# Changing a minibinder against a rice NmrA-like protein

The target is an NmrA-like domain-containing protein from Oryza, possibly just one domain of it.

Target sequence: MSAVGMKTACVTGGNGYIASALIKMLLQKGYAVNTTVRNPDDMRKNSHLKGLEALGTLKVFRADLDEDGSFDEAVNGCDYAFLVAAPVNLQSENPEVNS

Starting binder: QKLLNIKVLKKNGRLIIIVEIEADDDDLEEALEILEELVEYFEEVREFYAEEGIETRIFTIMGSKEMIAKFRKIFTSIILREYDN

Predicted starting complex, target first:
């Protein structure tokens, strides 16, 4: 209910469907949001994030699950960290592993 | 039906809450609904503890079992590095 002051949240994989919806909600609630993408230069995959920047303070960091420590800057100091997989974007994680 | 696990740690006068949610790709609306409910719930929790001067930090990890395991390693490393500084 009452504001706690400027709150910071990190949401990983912000160009994913679930993550982008969560980022929008957090920005609308007044959060400053840090997010991560694998390739910040991929404007096609990151187009929804550009639209979200208009809603509030959104910082985009590069991070990769295969690169140790790559998430530290985005997550450090955040009150909330949402580490979510966003496999719906371009590829599913499940079918090829189980077939 | 999602599997949900919540753990609470207290370190250096802080509460660290870890929420793990096993979820598949085939129920995106439910996953988002859970995340929205968690944000609202934890806003109330943080406000309660903030009135007592207790800082609360919340890690929410969602995905397949494999992704949860990977994310758990990431958050653990971050927590450990905070104490090495």
């Amino acid at each position: 209910m009452s504001a706690v002051g400027m709150k910071t949240a990190c949401v990983t994989g912000g160009n994913g469907y679930i993550a982008s919806a969560l980022i929008k909600m957090l920005l609308q609630k007044g959060y400053a949001v840090n997010t991560t993408v694998r390739n910040p230069d991929d404007m096609r995959k990151n187009s929804h994030l550009k639209g979200l920047e208009a809603l509030g303070t959104l910082k985009v960091f590069r991070a990769d699950l295969d690169e140790d420590g790559s998430f530290d800057e985005a997550v450090n100091g955040c009150d909330y960290a949402f580490l979510v997989a966003a496999p719906v974007n371009l590829q599913s994680e499940n079918p090829e592993v189980n077939s | 039906q999602k599997l949900l696990n919540i753990k609470v740690l207290k370190k250096n006068g802080r509460l660290i809450i870890i929420v793990e949610i096993e979820a598949d790709d085939d129920d995106l609306e439910e996953a988002l609904e859970i995340l929205e409910e968690l944000v609202e719930y934890f806003e109330e929790v943080r406000e309660f503890y903030a009135e007592e001067g207790i800082e609360t930090r919340i890690f929410t990890i969602m995905g397949s079992k494999e992704m949860i395991a990977k994310f758990r390693k990431i958050f653990t490393s971050i927590i450990l590095r905070e104490y090495d500084n």

However plausible, the structures and binding effects described here are predictions, not measurements.

## 1. E43R+F71Y

Problem: Binder Glu43 forms a salt bridge with target Lys29 and hydrogen bonds with Tyr31 and Tyr80. Binder Phe71 touches target Leu65, Leu83, Val84 and Ala85. Is predicted binding better after E43R+F71Y, or not?

Solution: Not better; about unchanged, so the starting design stays. Arg43 only grazes the target, while Tyr71 keeps most of the old ring's contacts. A new contact between binder Phe75 and target Leu83 may offset the losses.

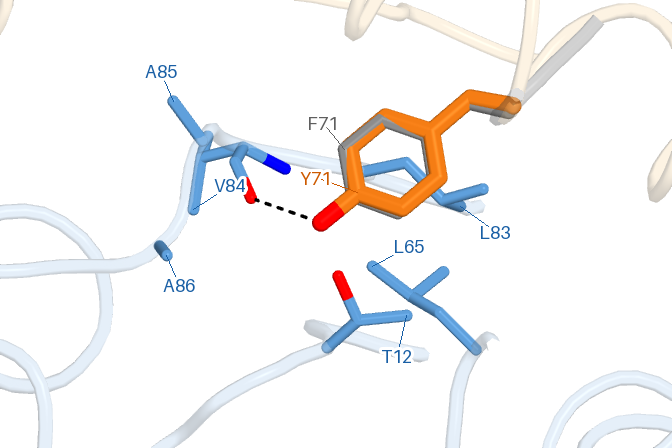
F71Y beside target Leu65, Leu83 and Ala85, with the old side chain gray, the new one orange and target residues blue. Throughout, dashed lines are the polar contacts of just the one model drawn; some don't hold up in repeat predictions, and the text doesn't count them.

## 2. V39F+F71L

Problem: Binder Val39, in helix 1, meets target Met25, Leu26, Lys29 and Phe82. Binder Phe71, in helix 2, covers target Leu65 and Leu83 through Ala85. Evaluate V39F+F71L: better binder, worse binder, or equivalent?

Solution: A better binder, as predicted, and both changes carry forward. Phe39 additionally reaches target Tyr31 and Tyr80, while Leu71 keeps only Leu83. The new ring probably fills a hydrophobic patch, though neither change is tested alone.

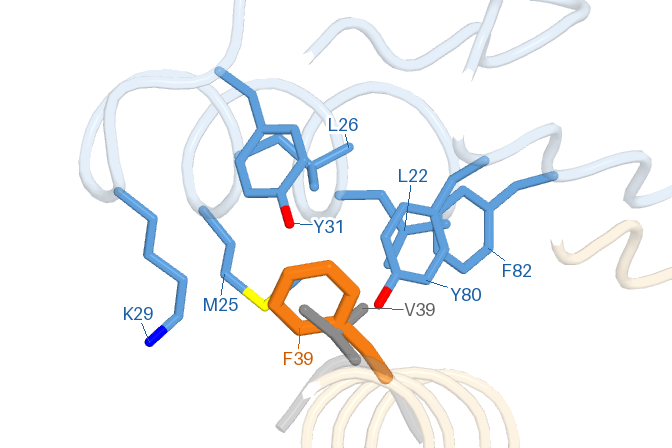
V39F among target Met25, Leu26, Tyr31 and Tyr80.

## 3. G63R+R81Q

Problem: Binder Gly63, in strand 3, grazes target Ala85, and binder Arg81, in helix 2, pairs with target Asp72. Can you tell whether G63R+R81Q damages the interface?

Solution: Yes, predicted binding suffers greatly. The mutant cannot be placed reliably on the target, so crowding at position 63 and a lost salt bridge are only possible causes.

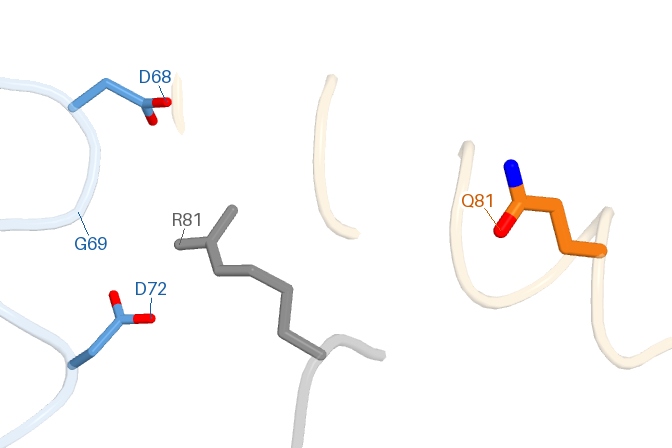
R81Q overlaid on the earlier pose, near target Asp68 and Asp72.

## 4. I58Y+F75S

Problem: Binder Ile58, in strand 3, pairs its backbone with target Asp79 and Ala81 and leans on Tyr80. Binder Phe75, in helix 2, touches target Val75 and Leu83. Is predicted binding better after I58Y+F75S, or not?

Solution: It is far worse, and no dependable arrangement emerges. Serine may leave a hydrophobic gap, or tyrosine may crowd the paired strands.

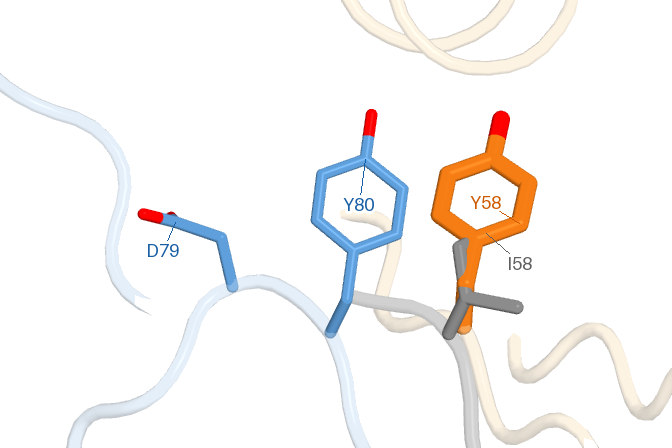
I58Y beside target Asp79 and Tyr80.

## 5. F39S+R81H

Problem: Binder Phe39 fills the patch around target Leu26, Tyr31 and Tyr80, while binder Arg81 pairs with target Asp72. Evaluate F39S+R81H: better, worse, or equivalent?

Solution: A far worse binder in the prediction, with no trustworthy placement. Serine is probably too small and polar for the patch, and mostly neutral histidine may poorly replace arginine.

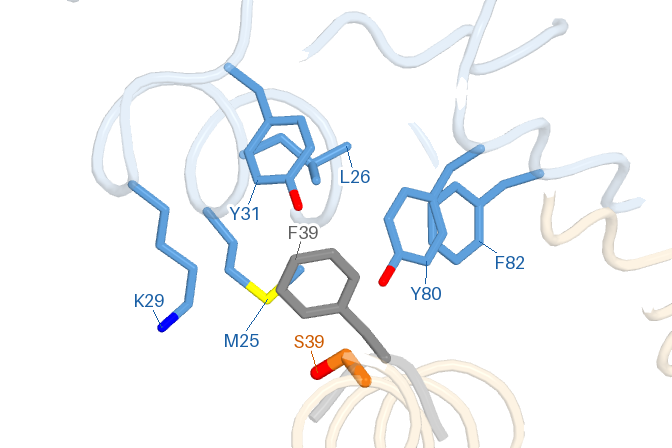
F39S overlaid on the earlier pose, near target Leu26, Tyr31 and Tyr80.

## 6. A31Y+T60W

Problem: Binder Ala31, in helix 1, brushes target Ile18 and Val88. Binder Thr60, in strand 3, makes backbone bonds with target Ala81 and Leu83 and touches Phe82. Does A31Y+T60W damage the interface?

Solution: No, binding is expected to hold, but neither change is kept. Trp60 retains threonine's contacts, and Tyr31 finds no lasting partner. Backbone pairing probably helps position 60 tolerate such different side chains.

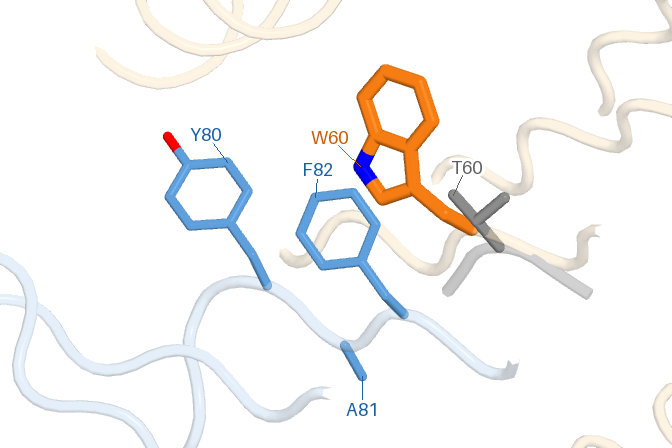
T60W beside target Tyr80, Ala81 and Phe82.

## 7. R46D+T56N

Problem: Binder Arg46, in helix 1, forms a salt bridge with target Asp79, touches Tyr80 and lies near Lys7. Binder Thr56, in strand 3, grazes target Asp79. Is predicted binding better after R46D+T56N, or not?

Solution: It is much worse, and the mutant's placement is uncertain. Asp46 plausibly turns attraction to target Asp79 into repulsion, although T56N may contribute.

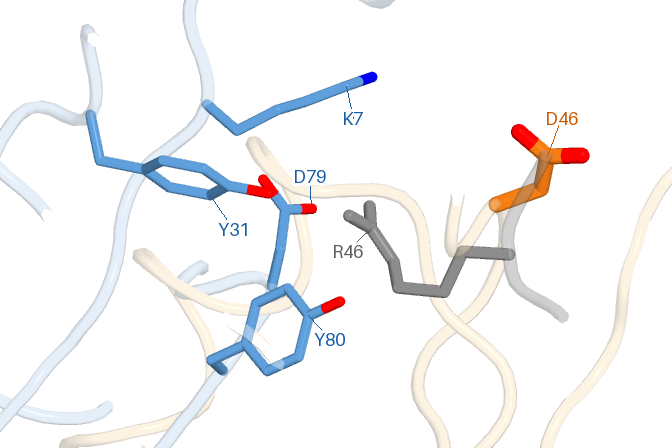
R46D overlaid on the earlier pose, near target Lys7, Asp79 and Tyr80.

## 8. M67N+E82H

Problem: In helix 2, binder Met67 touches target Ala85, while binder Glu82 touches target Asn76 and bonds to the Gly77 backbone. Evaluate M67N+E82H: better, worse, or equivalent?

Solution: Far worse, by prediction. Asn67 still meets target Ala85, His82 bonds to the target's Asp72 backbone instead, and helix 1 loses touch with target Tyr17 and Ala21. These shifts do not clearly explain so large a drop.

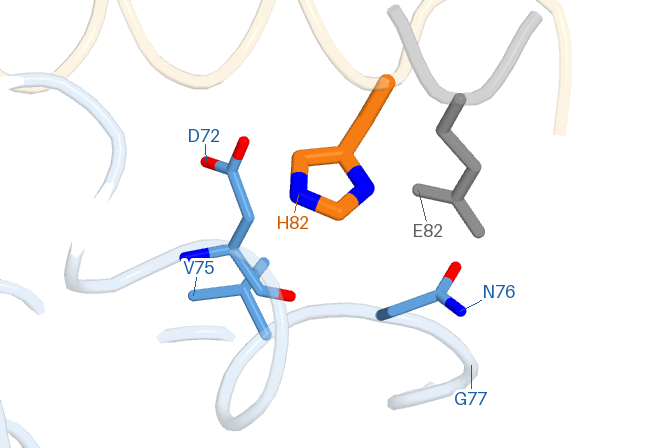
E82H near target Asp72, Asn76 and Gly77.

## 9. T60I+S77K

Problem: Binder Thr60 lies against target Phe82 within the paired strands, while binder Ser77, in helix 2, has no lasting target contact. Would you expect T60I+S77K to damage the interface?

Solution: No, predicted binding benefits, making this the best design so far. Ile60 keeps the same contacts, Lys77 just reaches target Asp68, and binder Phe42, Glu43 and Arg46 gain contacts around target Tyr31 and Tyr80. Isoleucine may suit the neighboring ring, and lysine the acidic loop, but their effects cannot be separated.

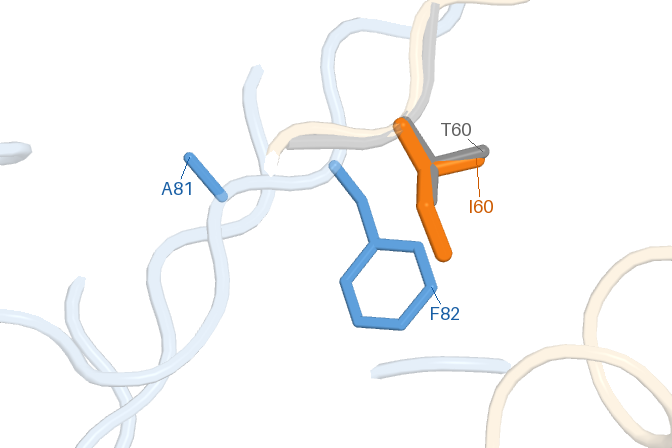
T60I beside target Ala81 and Phe82.

## 10. E43Q+R46V

Problem: Binder Glu43 now pairs with target Lys7 and hydrogen-bonds to Tyr31 and Tyr80. Binder Arg46 engages target Tyr31, Asp79 and Tyr80. Is predicted binding better after E43Q+R46V, or not?

Solution: It is far worse. Gln43 keeps only the bond to target Tyr31, and Val46 hardly reaches the target. Dismantling this charged network is the likely cause.

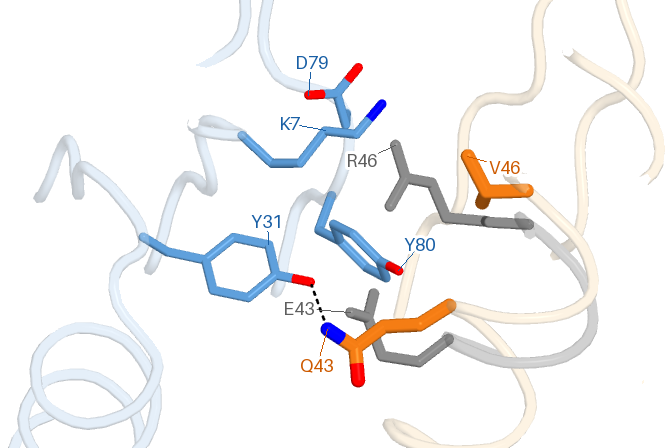
E43Q+R46V near target Lys7, Tyr31, Asp79 and Tyr80.

## 11. L28M+I78E

Problem: Binder Leu28, in helix 1, touches target Tyr17, Ile18 and Pro87. Binder Ile78, in helix 2, rests on target Val75. Evaluate L28M+I78E: better, worse, or equivalent?

Solution: A worse binder, as modelled. Met28 retains only target Ile18, while Glu78 leaves target Val75 and sits near Asp72. Lost packing and charge repulsion may both matter.

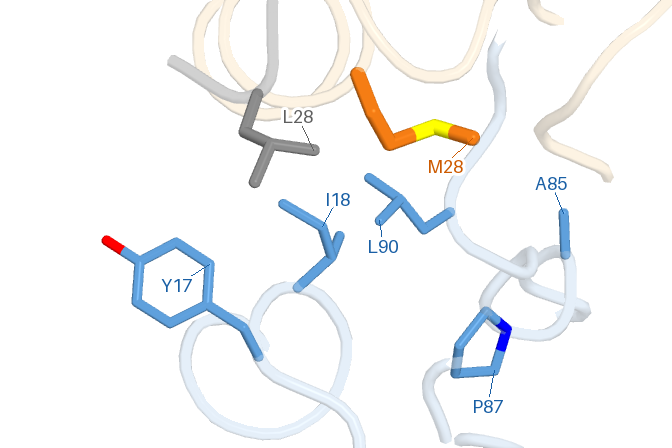
L28M near target Tyr17, Ile18 and Pro87.

## 12. M67I+I78E

Problem: Binder Met67 and Ile78 touch target Ala85 and Val75, respectively. Can you tell whether M67I+I78E damages the interface?

Solution: Yes, binding is expected to suffer. Ile67 only brushes target Ala85, and Glu78 presses against target Asp72. The recurring pair of acids casts suspicion on I78E.

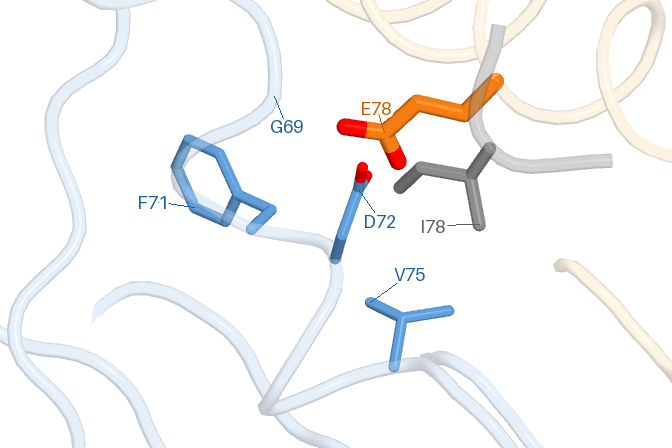
I78E near target Phe71, Asp72 and Val75.

## 13. E36G+L71E

Problem: Binder Glu36, in helix 1, touches target Met25, and binder Leu71 touches target Leu83. Is predicted binding better after E36G+L71E, or not?

Solution: It is worse. The binder shifts, Gly36 loses contact, and Glu71 meets target Ala85 instead. Glycine may loosen the helix, while glutamate probably fits poorly against a nonpolar surface.

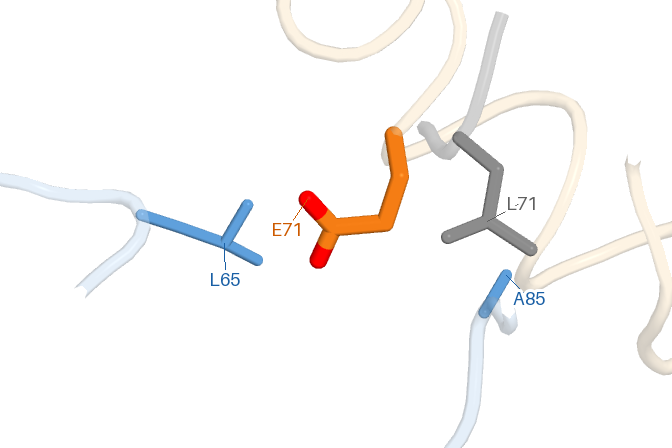
L71E near target Leu65 and Ala85, with the old binder overlaid on the new pose.

## 14. R46K+E82P

Problem: Binder Arg46 pairs with target Asp79, touches Tyr80 and hydrogen-bonds to Tyr31. Binder Glu82 bonds to the target's Gly77 backbone. Evaluate R46K+E82P: better, worse, or equivalent?

Solution: Worse, by prediction. Lys46 preserves the salt bridge but loses target Tyr31, and Pro82 makes no stable contact. Charge alone may not replace arginine, and proline may distort helix 2.

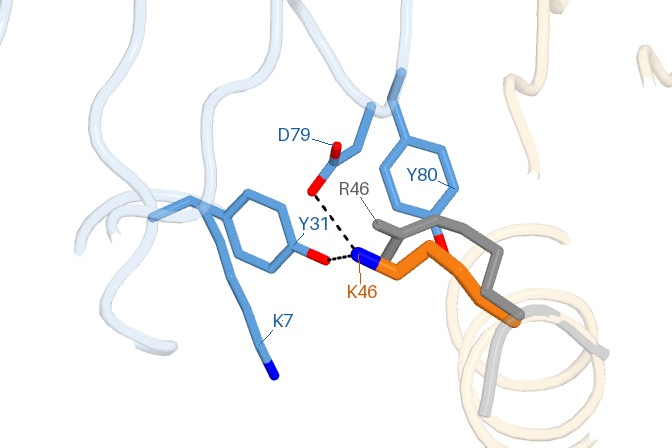
R46K near target Tyr31, Asp79 and Tyr80.

## 15. L35F+E43S

Problem: Binder Leu35, in helix 1, touches target Leu22 and Phe82, while binder Glu43 links target Lys7, Tyr31 and Tyr80. Does L35F+E43S damage the interface?

Solution: Yes, predicted binding suffers. Phe35 adds target Ile18 and Val84, but Ser43 holds only Tyr80. The added packing apparently cannot make up for the weakened polar network.

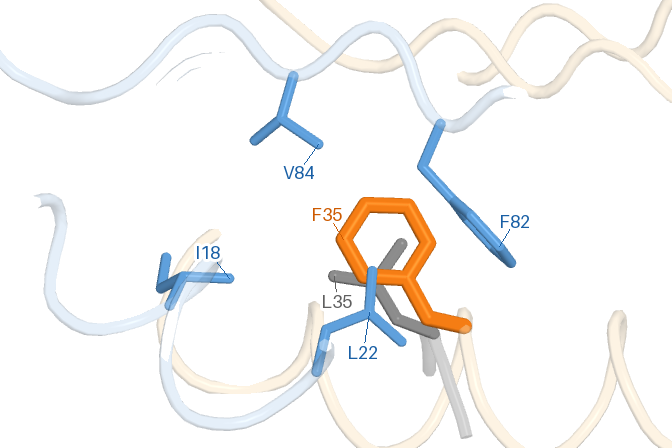
L35F among target Ile18, Leu22, Phe82 and Val84.

## 16. F39Y+I74L

Problem: Binder Phe39 touches target Met25, Leu26, Lys29, Tyr31 and Tyr80. Binder Ile74, in helix 2, meets target Leu65 and Phe71. Is predicted binding better after F39Y+I74L, or not?

Solution: Not better; about unchanged, so the best design so far stays. Tyr39 keeps the packing and adds a backbone hydrogen bond with target Tyr80, while Leu74 loses target Leu65. Either ring seems to suit position 39.

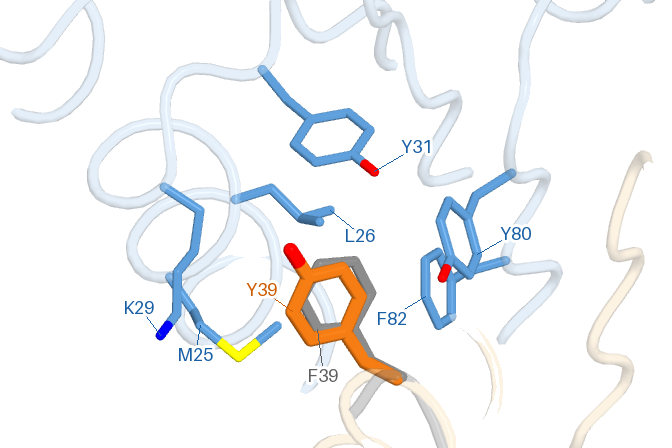
F39Y among target Met25, Leu26, Tyr31 and Tyr80.

## 17. L28I+M62E

Problem: Binder Leu28 covers target Tyr17, Ile18 and Pro87. Binder Met62, in strand 3, pairs its backbone with target Leu83 and Ala85. Evaluate L28I+M62E: better, worse, or equivalent?

Solution: A far worse binder, as computed. Ile28 keeps only target Ile18, although Glu62 preserves the backbone bonds. Reduced packing and a charge in nonpolar surroundings are plausible causes.

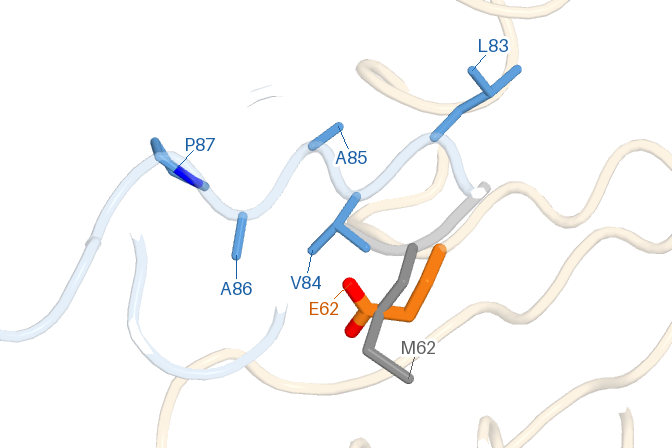
M62E beside target Leu83 through Pro87.

## 18. M67L+I78E

Problem: Binder Met67 rests on target Ala85, and binder Ile78 on target Val75. Would you expect M67L+I78E to damage the interface?

Solution: Yes, modelled binding suffers. Leu67 keeps its contact, but Glu78 sits near target Asp72, which loses its salt bridge to binder Arg81. Every mutant containing I78E fares worse, suggesting repulsion, though the change never appears alone.

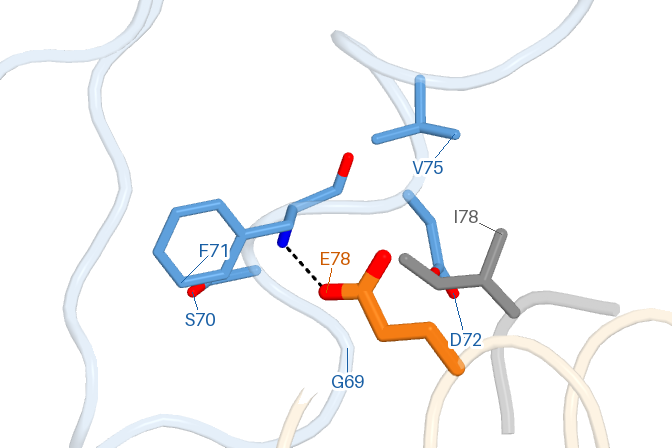
I78E beside target Asp72 and Val75.

## 19. A23G+E43Q

Problem: Binder Ala23, in a loop, has no lasting target contact, while binder Glu43 engages target Lys7, Tyr31 and Tyr80. Is predicted binding better after A23G+E43Q, or not?

Solution: It is far worse. Gln43 retains only its bond to target Tyr31, and binder Arg46 loses its own. Gly23 remains off the interface, so the lost charge is the likelier cause, though glycine could affect folding.

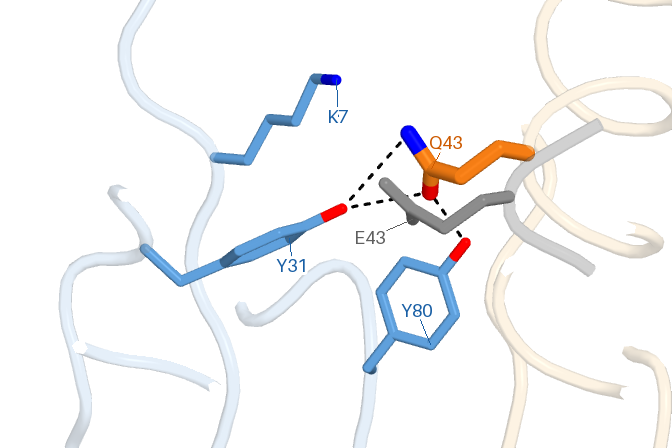
E43Q near target Lys7, Tyr31 and Tyr80.

## What the target wants

The best design overall is mutant 9, carrying V39F+T60I+F71L+S77K. It is predicted to bind far better than the start.

Final binder: QKLLNIKVLKKNGRLIIIVEIEADDDDLEEALEILEELFEYFEEVREFYAEEGIETRIFIIMGSKEMIAKLRKIFTKIILREYDN

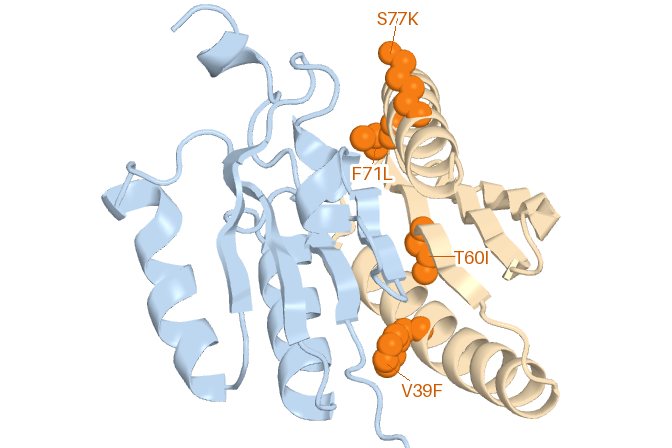
The final complex, with the target pale blue, the binder pale orange and side chains that differ from the start as orange spheres.

The predictions favor a binder strand whose positions 58, 60 and 62 pair with the target backbone from Asp79 to Ala85. All are hydrophobic in the final design, though position 60 accepts varied side chains.

Along binder helix 1, they favor leucine at 28 and an aromatic ring at 39, with Glu43 facing target Lys7 and Arg46 facing target Asp79. The starting design tolerates Arg43 alongside F71Y, but once the Lys7 bridge forms, every mutant replacing Glu43 fares worse.

Along binder helix 2, they favor nonpolar residues at 67, 71, 74, 75 and 78, Arg81 beside target Asp68 and Asp72, and Glu82 reaching the target's Gly77 backbone.

As far as paired changes can show, the predictions discourage acids at binder positions 46, 62, 71 and especially 78, serine at 39 or 75, a bulky residue at 63, and glycine or proline in the contacting helices.